# Fitting a nanobody to an Arthrobacter DUF559 domain

This site asks a binder to cover greasy valines and prolines on an exposed loop while also accommodating the charged side chains nearby. The target is a DUF559 domain-containing protein from an unclassified Arthrobacter. All structures and binding outcomes here are computer predictions, not measurements.

Target: MLTRHPKLKGIVKARQALELIRPGSDSAPETFLRLALTAAGLPEPELQVRVVPGDPHSPAADLGYRKQRVAIQYDGGHHLTREQQSRDNRRDESFNAAGWRYFKFNADDLAGDFRGAVQRVRAALRTL

Starting nanobody: EVQLVESGGGLVQAGGSLRLSCVASGITISGNYLAWYRQPPGNERDWVATIKRGTTHYADSVKGRFTVSRDNAKNTLYLQMNSLEPEDTATYYCWDDNNEIWGQGTLVTVSS

Modelled complex:
């Protein structure tokens, strides 16, 4: 017996994301990722998490969990330039040096409704 | 026991200087992201300065007047505050990211 849950789930997620998108807040993929995390029962992540709160020079990620020290970045690009890859590597290194785990997800993860991303973040939140 | 303890606050006239100290115990602060924040009366806590190894950053409102530094041998973070203005009146807090701890704060009052 085939269920309608996968289709209904995707439509509900899309409708929810559209309803939550506001000017000047989140991008659509970041909103989908945030909603995917909360729909899976994970805590609401902080937006624009910085290693040093309030410091505009601080390393920052799109989403994160400060208590568990998990940082999450969405980057829709499939082909990073050498410069873009170096910036991402420095951000990764900075978060890791501060004791954070840094996750980067892309359009392939979005195409799978972030299912794999949610599993990896869930595992990281449990290992405190 | 892990602690950060601020000291050096007080009353100073505009144009004056103070040096704040933040002594860490139970942790080693070398290499950490360390910061100073301040909370003006009736307002939210604002970021003031960050130090990570030899790299420093400052809020625009204090740039050129304040200097953050660290003495690893004394496990102490400093904030040298020069050319103080009444708008600098606040309780100043040190913060260590790696251990997510705050000091208890030291009050700085700048009179006109």
């Amino acid at each position: 017996m085939l269920t309608r849950h996968p289709k209904l789930k995707g439509i509900v997620k899309a409708r929810q994301a559209l309803e939550l998108i506001r000017p000047g807040s989140d991008s659509a993929p970041e909103t989908f990722l945030r909603l995917a995390l909360t729909a899976a029962g994970l805590p609401e992540p902080e937006l624009q998490v910085r290693v040093v709160p309030g410091d505009p020079h601080s390393p920052a990620a799109d989403l994160g969990y400060r208590k568990q020290r998990v940082a999450i970045q969405y980057d829709g690009g499939h082909h990073l330039t050498r410069e873009q890859q170096s910036r991402d590597n420095r951000r990764d290194e900075s978060f890791n040096a501060a004791g954070w785990r840094y996750f980067k997800f892309n359009a392939d993860d979005l195409a799978g409704d972030f299912r794999g991303a949610v599993q990896r973040v869930r595992a990281a939140l449990r290992t405190l | 026991e892990v602690q950060l303890v601020e000291s050096g606050g007080g009353l100073v006239q505009a144009g004056g200087s103070l040096r704040l100290s933040c002594v860490a115990s139970g942790i080693t602060i070398s290499g950490n992201y360390l910061a100073w924040y301040r909370q003006p009366p009736g307002n939210e806590r604002d970021w003031v300065a960050t130090i990570k190894r030899g790299t420093t950053h400052y809020a625009d409102s204090v740039k050129g007047r304040f200097t953050v530094s660290r003495d690893n041998a004394k496990n102490t973070l400093y904030l040298q505050m020069n050319s103080l203005e009444p708008e600098d009146t606040a309780t100043y807090y040190c913060w260590d990211d790696n251990n997510e701890i705050w000091g208890q704060g030291t009050l700085v009052t700048v009179s006109s």

Numbering is sequential along each chain, not an antibody scheme. Initially, the binder's Tyr33, Tyr37, Trp47, Thr50, His57 and Trp95 surround the target loop running from Val51 to Pro59, while the binder's Asp97 and Glu100 pair with target Arg69. Each mutant is compared with the parent, meaning the best design so far.

## The valine patch and its charged border

Changing Thr56 to Ile in CDR2 and Glu100 to Gly in CDR3 is predicted to destabilize the complex severely. No reliable pose emerges. Thr56 has no stable target contact in the parent, so removing Glu100's salt bridge to target Arg69 is the likelier cause.

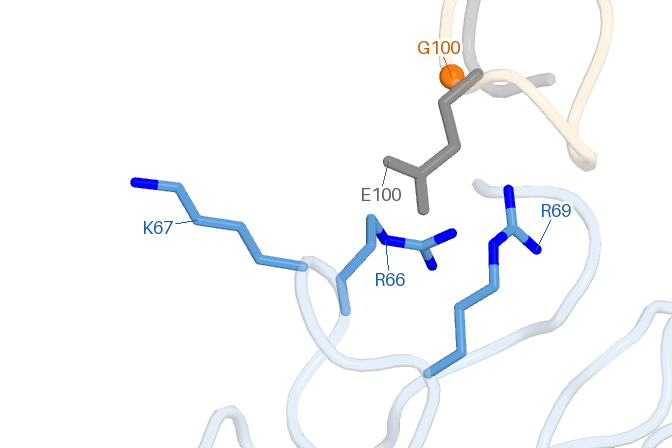
Glu100 to Gly near target Arg66, Lys67 and Arg69, with the old side chain gray, the new one orange and target residues blue. Here and below, any dashes link polar atoms that lie close in one sampled model; the description keeps to bonds found in a majority of the models.

With Tyr33 to Met, Tyr58 to Gly and Asp97 to Trp, predicted affinity is far lower. The model cannot place this mutant convincingly. It gives up both the CDR1 ring covering target Val51, Val52, Pro59 and Ala98 and an acid paired with target Arg69. Tyr58 only grazes the target.

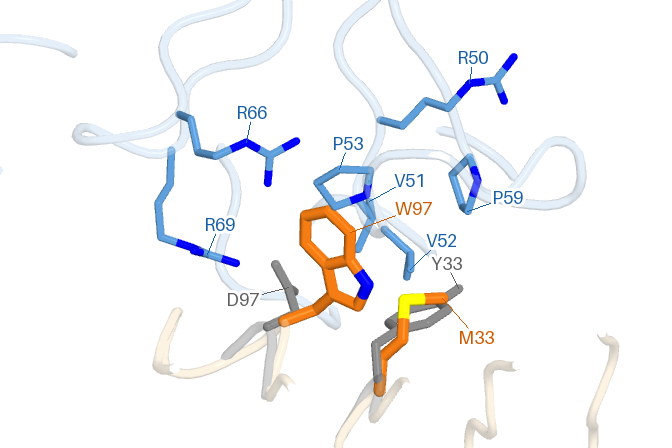
Tyr33 to Met and Asp97 to Trp, overlaid on the parent's pose near target Val51, Val52 and Arg69.

Tyr33 to Lys with His57 to Ala is expected to hurt badly. The binding mode becomes uncertain. Lysine would bring charge to a nonpolar patch, and alanine is probably too short to pack against the target's own His57 as the binder's histidine does.

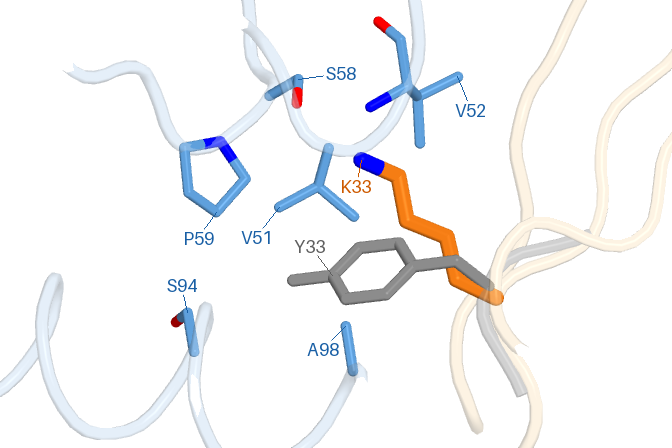
Tyr33 to Lys, overlaid on the parent's pose near target Val51, Val52, Pro59 and Ala98.

## CDR2 and CDR3 at the flanks of the site

Tyr58 to His plus Asn98 to Gly scores above the parent and replaces it. The old residues only brush the target, Tyr58 at His57 and Asn98 at Arg69, Ala97 and Ala98. Neither replacement holds a lasting contact, so the contacts leave this gain unexplained.

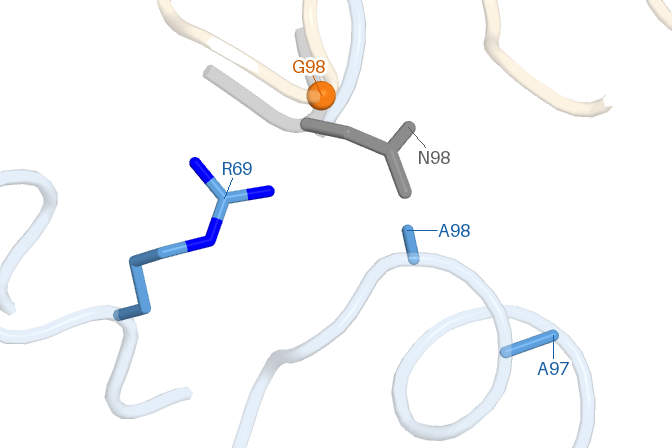
Asn98 to Gly beside target Arg69, Ala97 and Ala98.

Asp97 to Phe with Gly98 to Asn is predicted to be very harmful. Phe97 still packs against target Val51 but cannot form the salt bridge to Arg69. Asn98 hydrogen-bonds to the backbone of target Ala97 and meets Ala98, which the binder's Tyr33 no longer covers. The new contacts apparently fail to repay the losses.

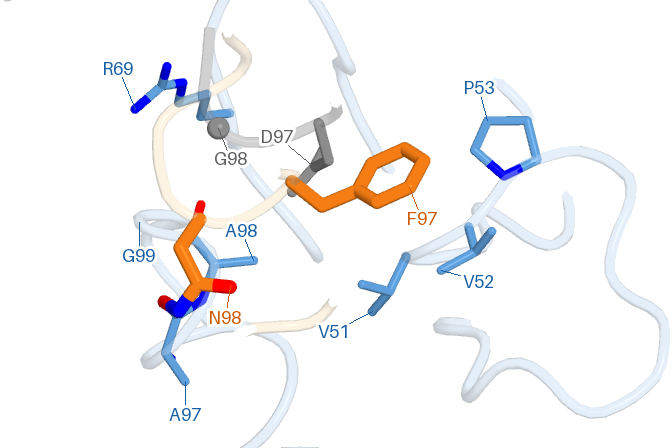
Asp97 to Phe and Gly98 to Asn near target Val51, Arg69, Ala97 and Ala98.

Pairing Asp97 to Phe instead with Lys52 to Asn scores below the parent, though less drastically. Binder position 52 makes no steady contact either way. Phe97 trades the salt bridge for packing on target Val51, Val52 and Pro53. Tyr33 shifts from target Ala98 to Ser94 and Glu100 gains packing on Arg69, but Tyr37 loses packing on Pro53 and Trp95 on Val52. The added ring may be crowding the existing aromatics.

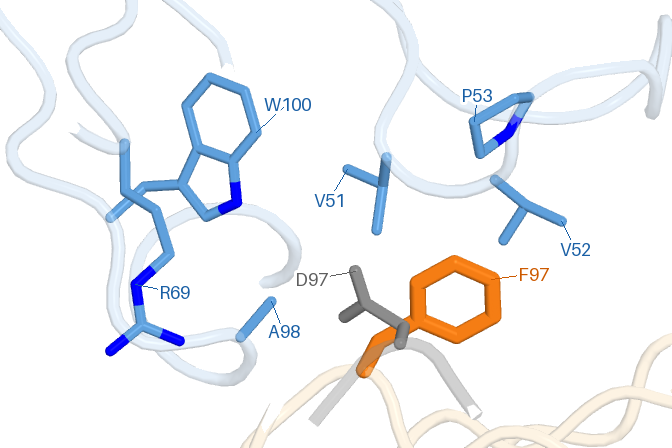
Asp97 to Phe near target Val51, Val52, Pro53 and Arg69.

His57 to Arg, Asp97 to Gly and Gly98 to Arg together are predicted to stabilize the complex, making this mutant the parent. Arg57 keeps the packing on target His57 and adds a salt bridge to Asp55. Gly97 gives up its predecessor's salt bridge and Val51 contact, but the backbones of Gly97 and Arg98 both hydrogen-bond to target Arg69, and Arg98 packs on Ala98. Main-chain bonding may substitute for the acid, although no single change can be credited.

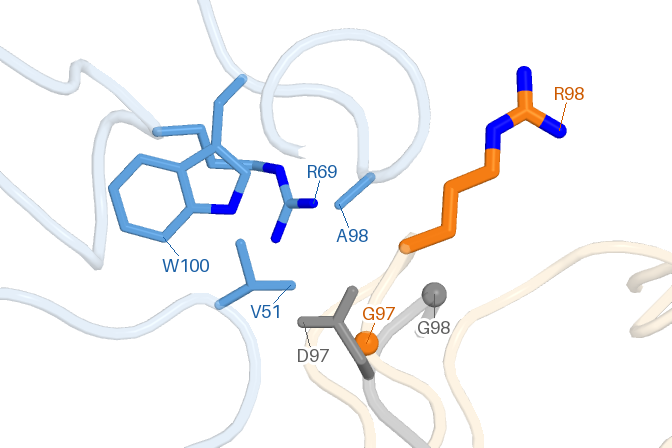
Asp97 to Gly and Gly98 to Arg near target Val51, Arg69 and Ala98.

For Gly97 to Phe with Arg98 to Asn, predicted affinity is much lower. No dependable pose is found. Both positions bond to target Arg69 through their backbones in the parent, and a bulky ring plausibly obstructs that close approach.

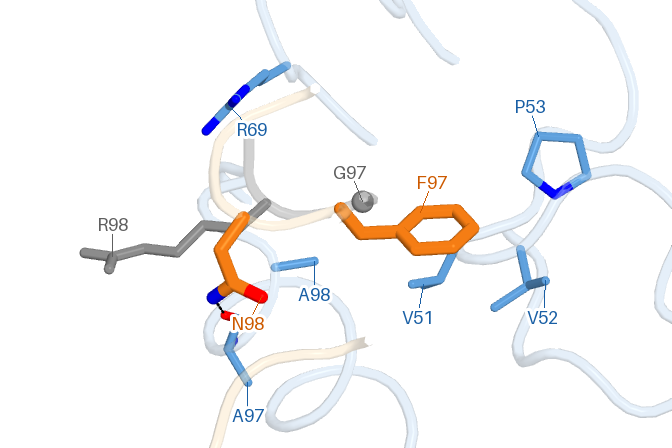
Gly97 to Phe and Arg98 to Asn near target Val51, Pro53, Arg69 and Ala98.

A mutant carrying Arg57 to Lys, Gly97 to Lys and Arg98 to Tyr scores far below the parent. It docks differently: Lys97 meets target His57 and Tyr98 hydrogen-bonds to target Glu83, replacing their bonds to Arg69. Lys57 retains the positive charge but not the salt bridge to target Asp55.

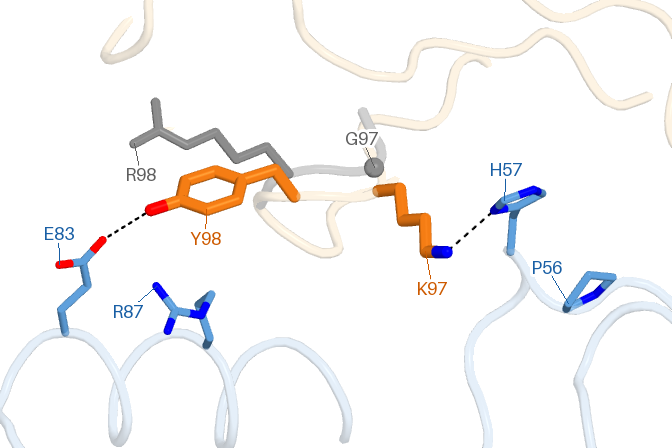
Gly97 to Lys and Arg98 to Tyr near target His57 and Glu83, with the parent overlaid on the new pose.

## Side chains around the central loop

Tyr33 to Ile with Glu100 to Asp is expected to hurt. Ile33 only skims the target valines that tyrosine covers. Asp100 scarcely reaches target Arg69, whereas Glu100 forms salt bridges with both Arg66 and Arg69. The binder's Lys52 gains a hydrogen bond to target Ser94, but Thr50 loses packing on Val52. Reach seems to matter even when hydrophobicity and charge are kept.

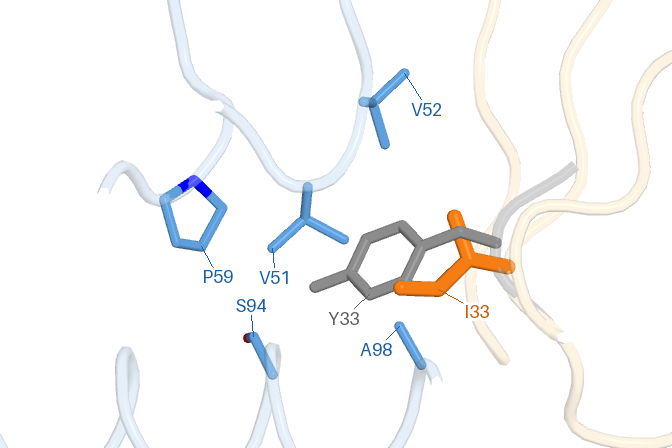
Tyr33 to Ile near target Val51, Val52, Ser94 and Ala98.

Combining Tyr33 to Trp, Trp95 to Leu and Glu100 to Tyr is predicted to be strongly destabilizing. The model settles on no trustworthy arrangement. This mutant resizes two side chains covering target Val51, Val52 and Pro53 and removes the acid serving both arginines, so blame cannot be apportioned.

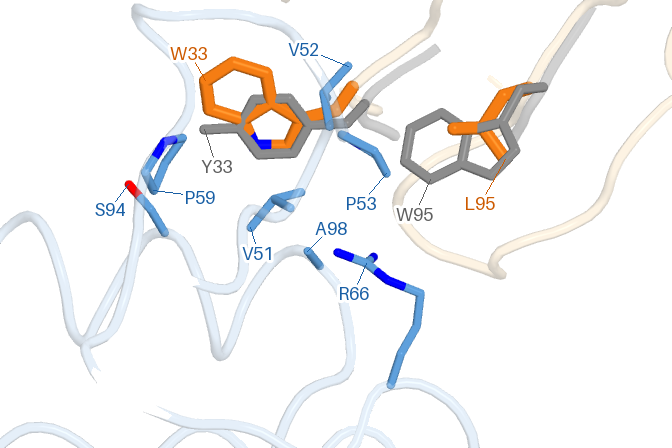
Tyr33 to Trp and Trp95 to Leu near target Val51, Val52 and Pro53.

Predicted affinity is far lower with Tyr33 to Glu and Thr50 to Asn. The docking is unresolved. Glutamate would put charge against the target valines, and asparagine lacks the methyl group that presumably lets CDR2's Thr50 pack on target Val52 while hydrogen-bonding to Asp55.

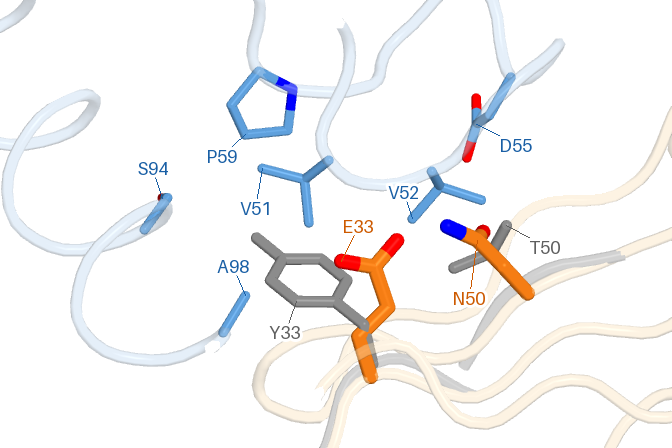
Tyr33 to Glu and Thr50 to Asn, overlaid on the parent's pose near target Val51, Val52 and Asp55.

Thr50 to Trp with Gly97 to Asp is expected to hurt greatly. Again there is no credible pose. Earlier parents accommodate Asp97, so suspicion falls mainly on tryptophan, which may not fit threonine's space beside target Val52 and Asp55.

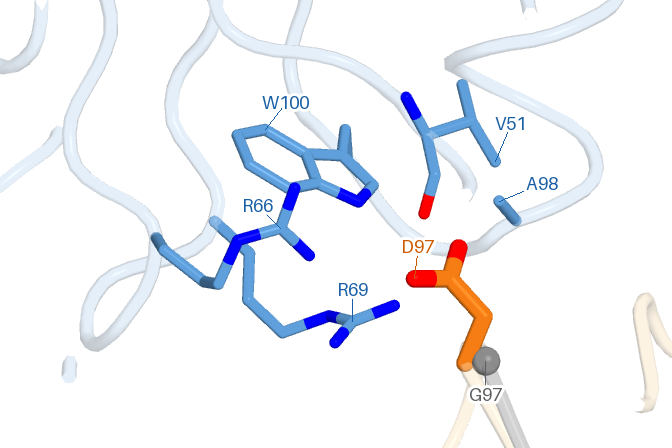
Gly97 to Asp, overlaid on the parent's pose near target Val51, Arg66 and Arg69.

The Tyr33 to Ala, Arg98 to Val mutant scores well below the parent. Ala33 hardly reaches target Val52 and loses Val51. Val98 keeps the backbone bond to target Arg69 but not the packing on Ala98. The binder's Asn99 gains a backbone bond to Arg69, while Gly97 and Glu100 lose their bonds to it, suggesting that CDR3 shifts.

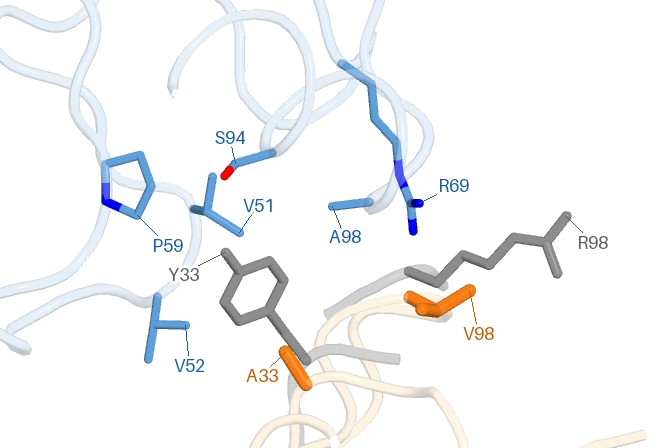
Tyr33 to Ala and Arg98 to Val near target Val51, Val52, Arg69 and Ala98.

Thr50 to Asp with Trp95 to Arg is predicted to be severely harmful. The model cannot dock it with confidence. Aspartate would face target Asp55, inviting repulsion, and arginine would replace the broad ring lying on Val52 and Pro53 with a charged group.

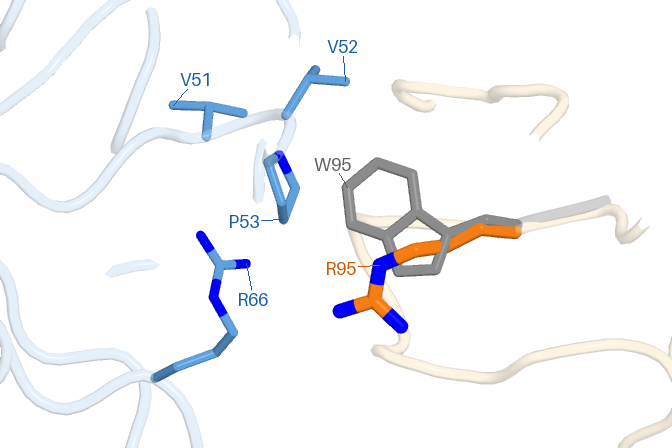
Trp95 to Arg, overlaid on the parent's pose near target Val52 and Pro53.

Arg57 to His with Arg98 to Asn is expected to help, and this mutant becomes the parent. The binder's His57 packs on target His57, giving up the salt bridge to Asp55. Asn98 preserves the backbone bond to target Arg69 and the packing on Ala98, and adds a hydrogen bond to the backbone of Ala97. Since Asn98 also appears in poorly scoring Phe97 mutants, its value may depend on its neighbor.

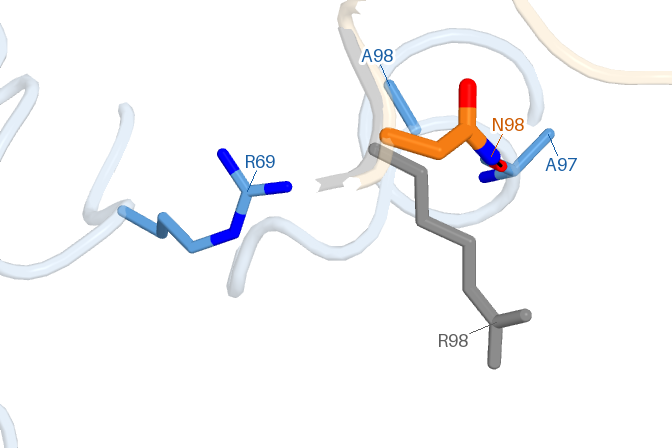
Arg98 to Asn beside target Arg69, Ala97 and Ala98.

## The interface as a whole

That last mutant is the best overall, with a confidently modelled interface and predicted affinity far higher than at the start. After the reversions, it differs only by Tyr58 to His and Asp97 to Gly.

Best design: EVQLVESGGGLVQAGGSLRLSCVASGITISGNYLAWYRQPPGNERDWVATIKRGTTHHADSVKGRFTVSRDNAKNTLYLQMNSLEPEDTATYYCWDGNNEIWGQGTLVTVSS

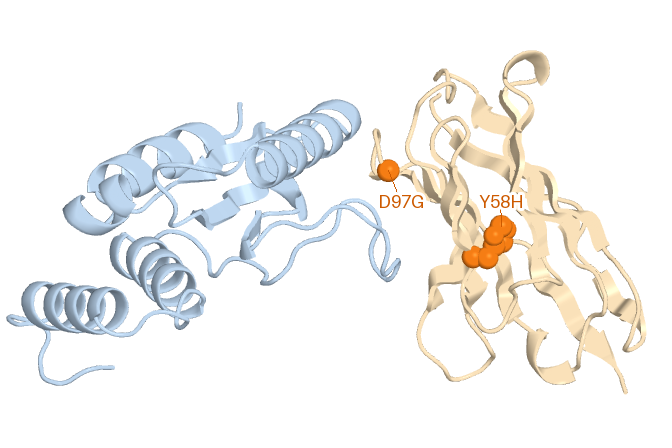
The final complex, with the target pale blue, the binder pale orange and side chains that differ from the start as orange spheres.

The predictions favor an aromatic cover for the target's Val51, Val52 and Pro53, supplied by the binder's Tyr33 and Trp95, with small, partly polar Thr50 bridging target Val52 and Asp55. The binder's His57 packs on its target namesake, and a salt bridge from this position appears dispensable. Framework Tyr37 and Trp47 also grip the loop, but are never varied.

In CDR3, they favor Gly97 and Asn98 offering backbone bonds to target Arg69, with Asn98 also bonding to Ala97, and a full-length Glu100 reaching target Arg66 and Arg69. They disfavor bulk at binder positions 50 and 97, charge against the valines, and shorter side chains at 33 or 100. Every mutant combines changes, so these preferences remain inferences.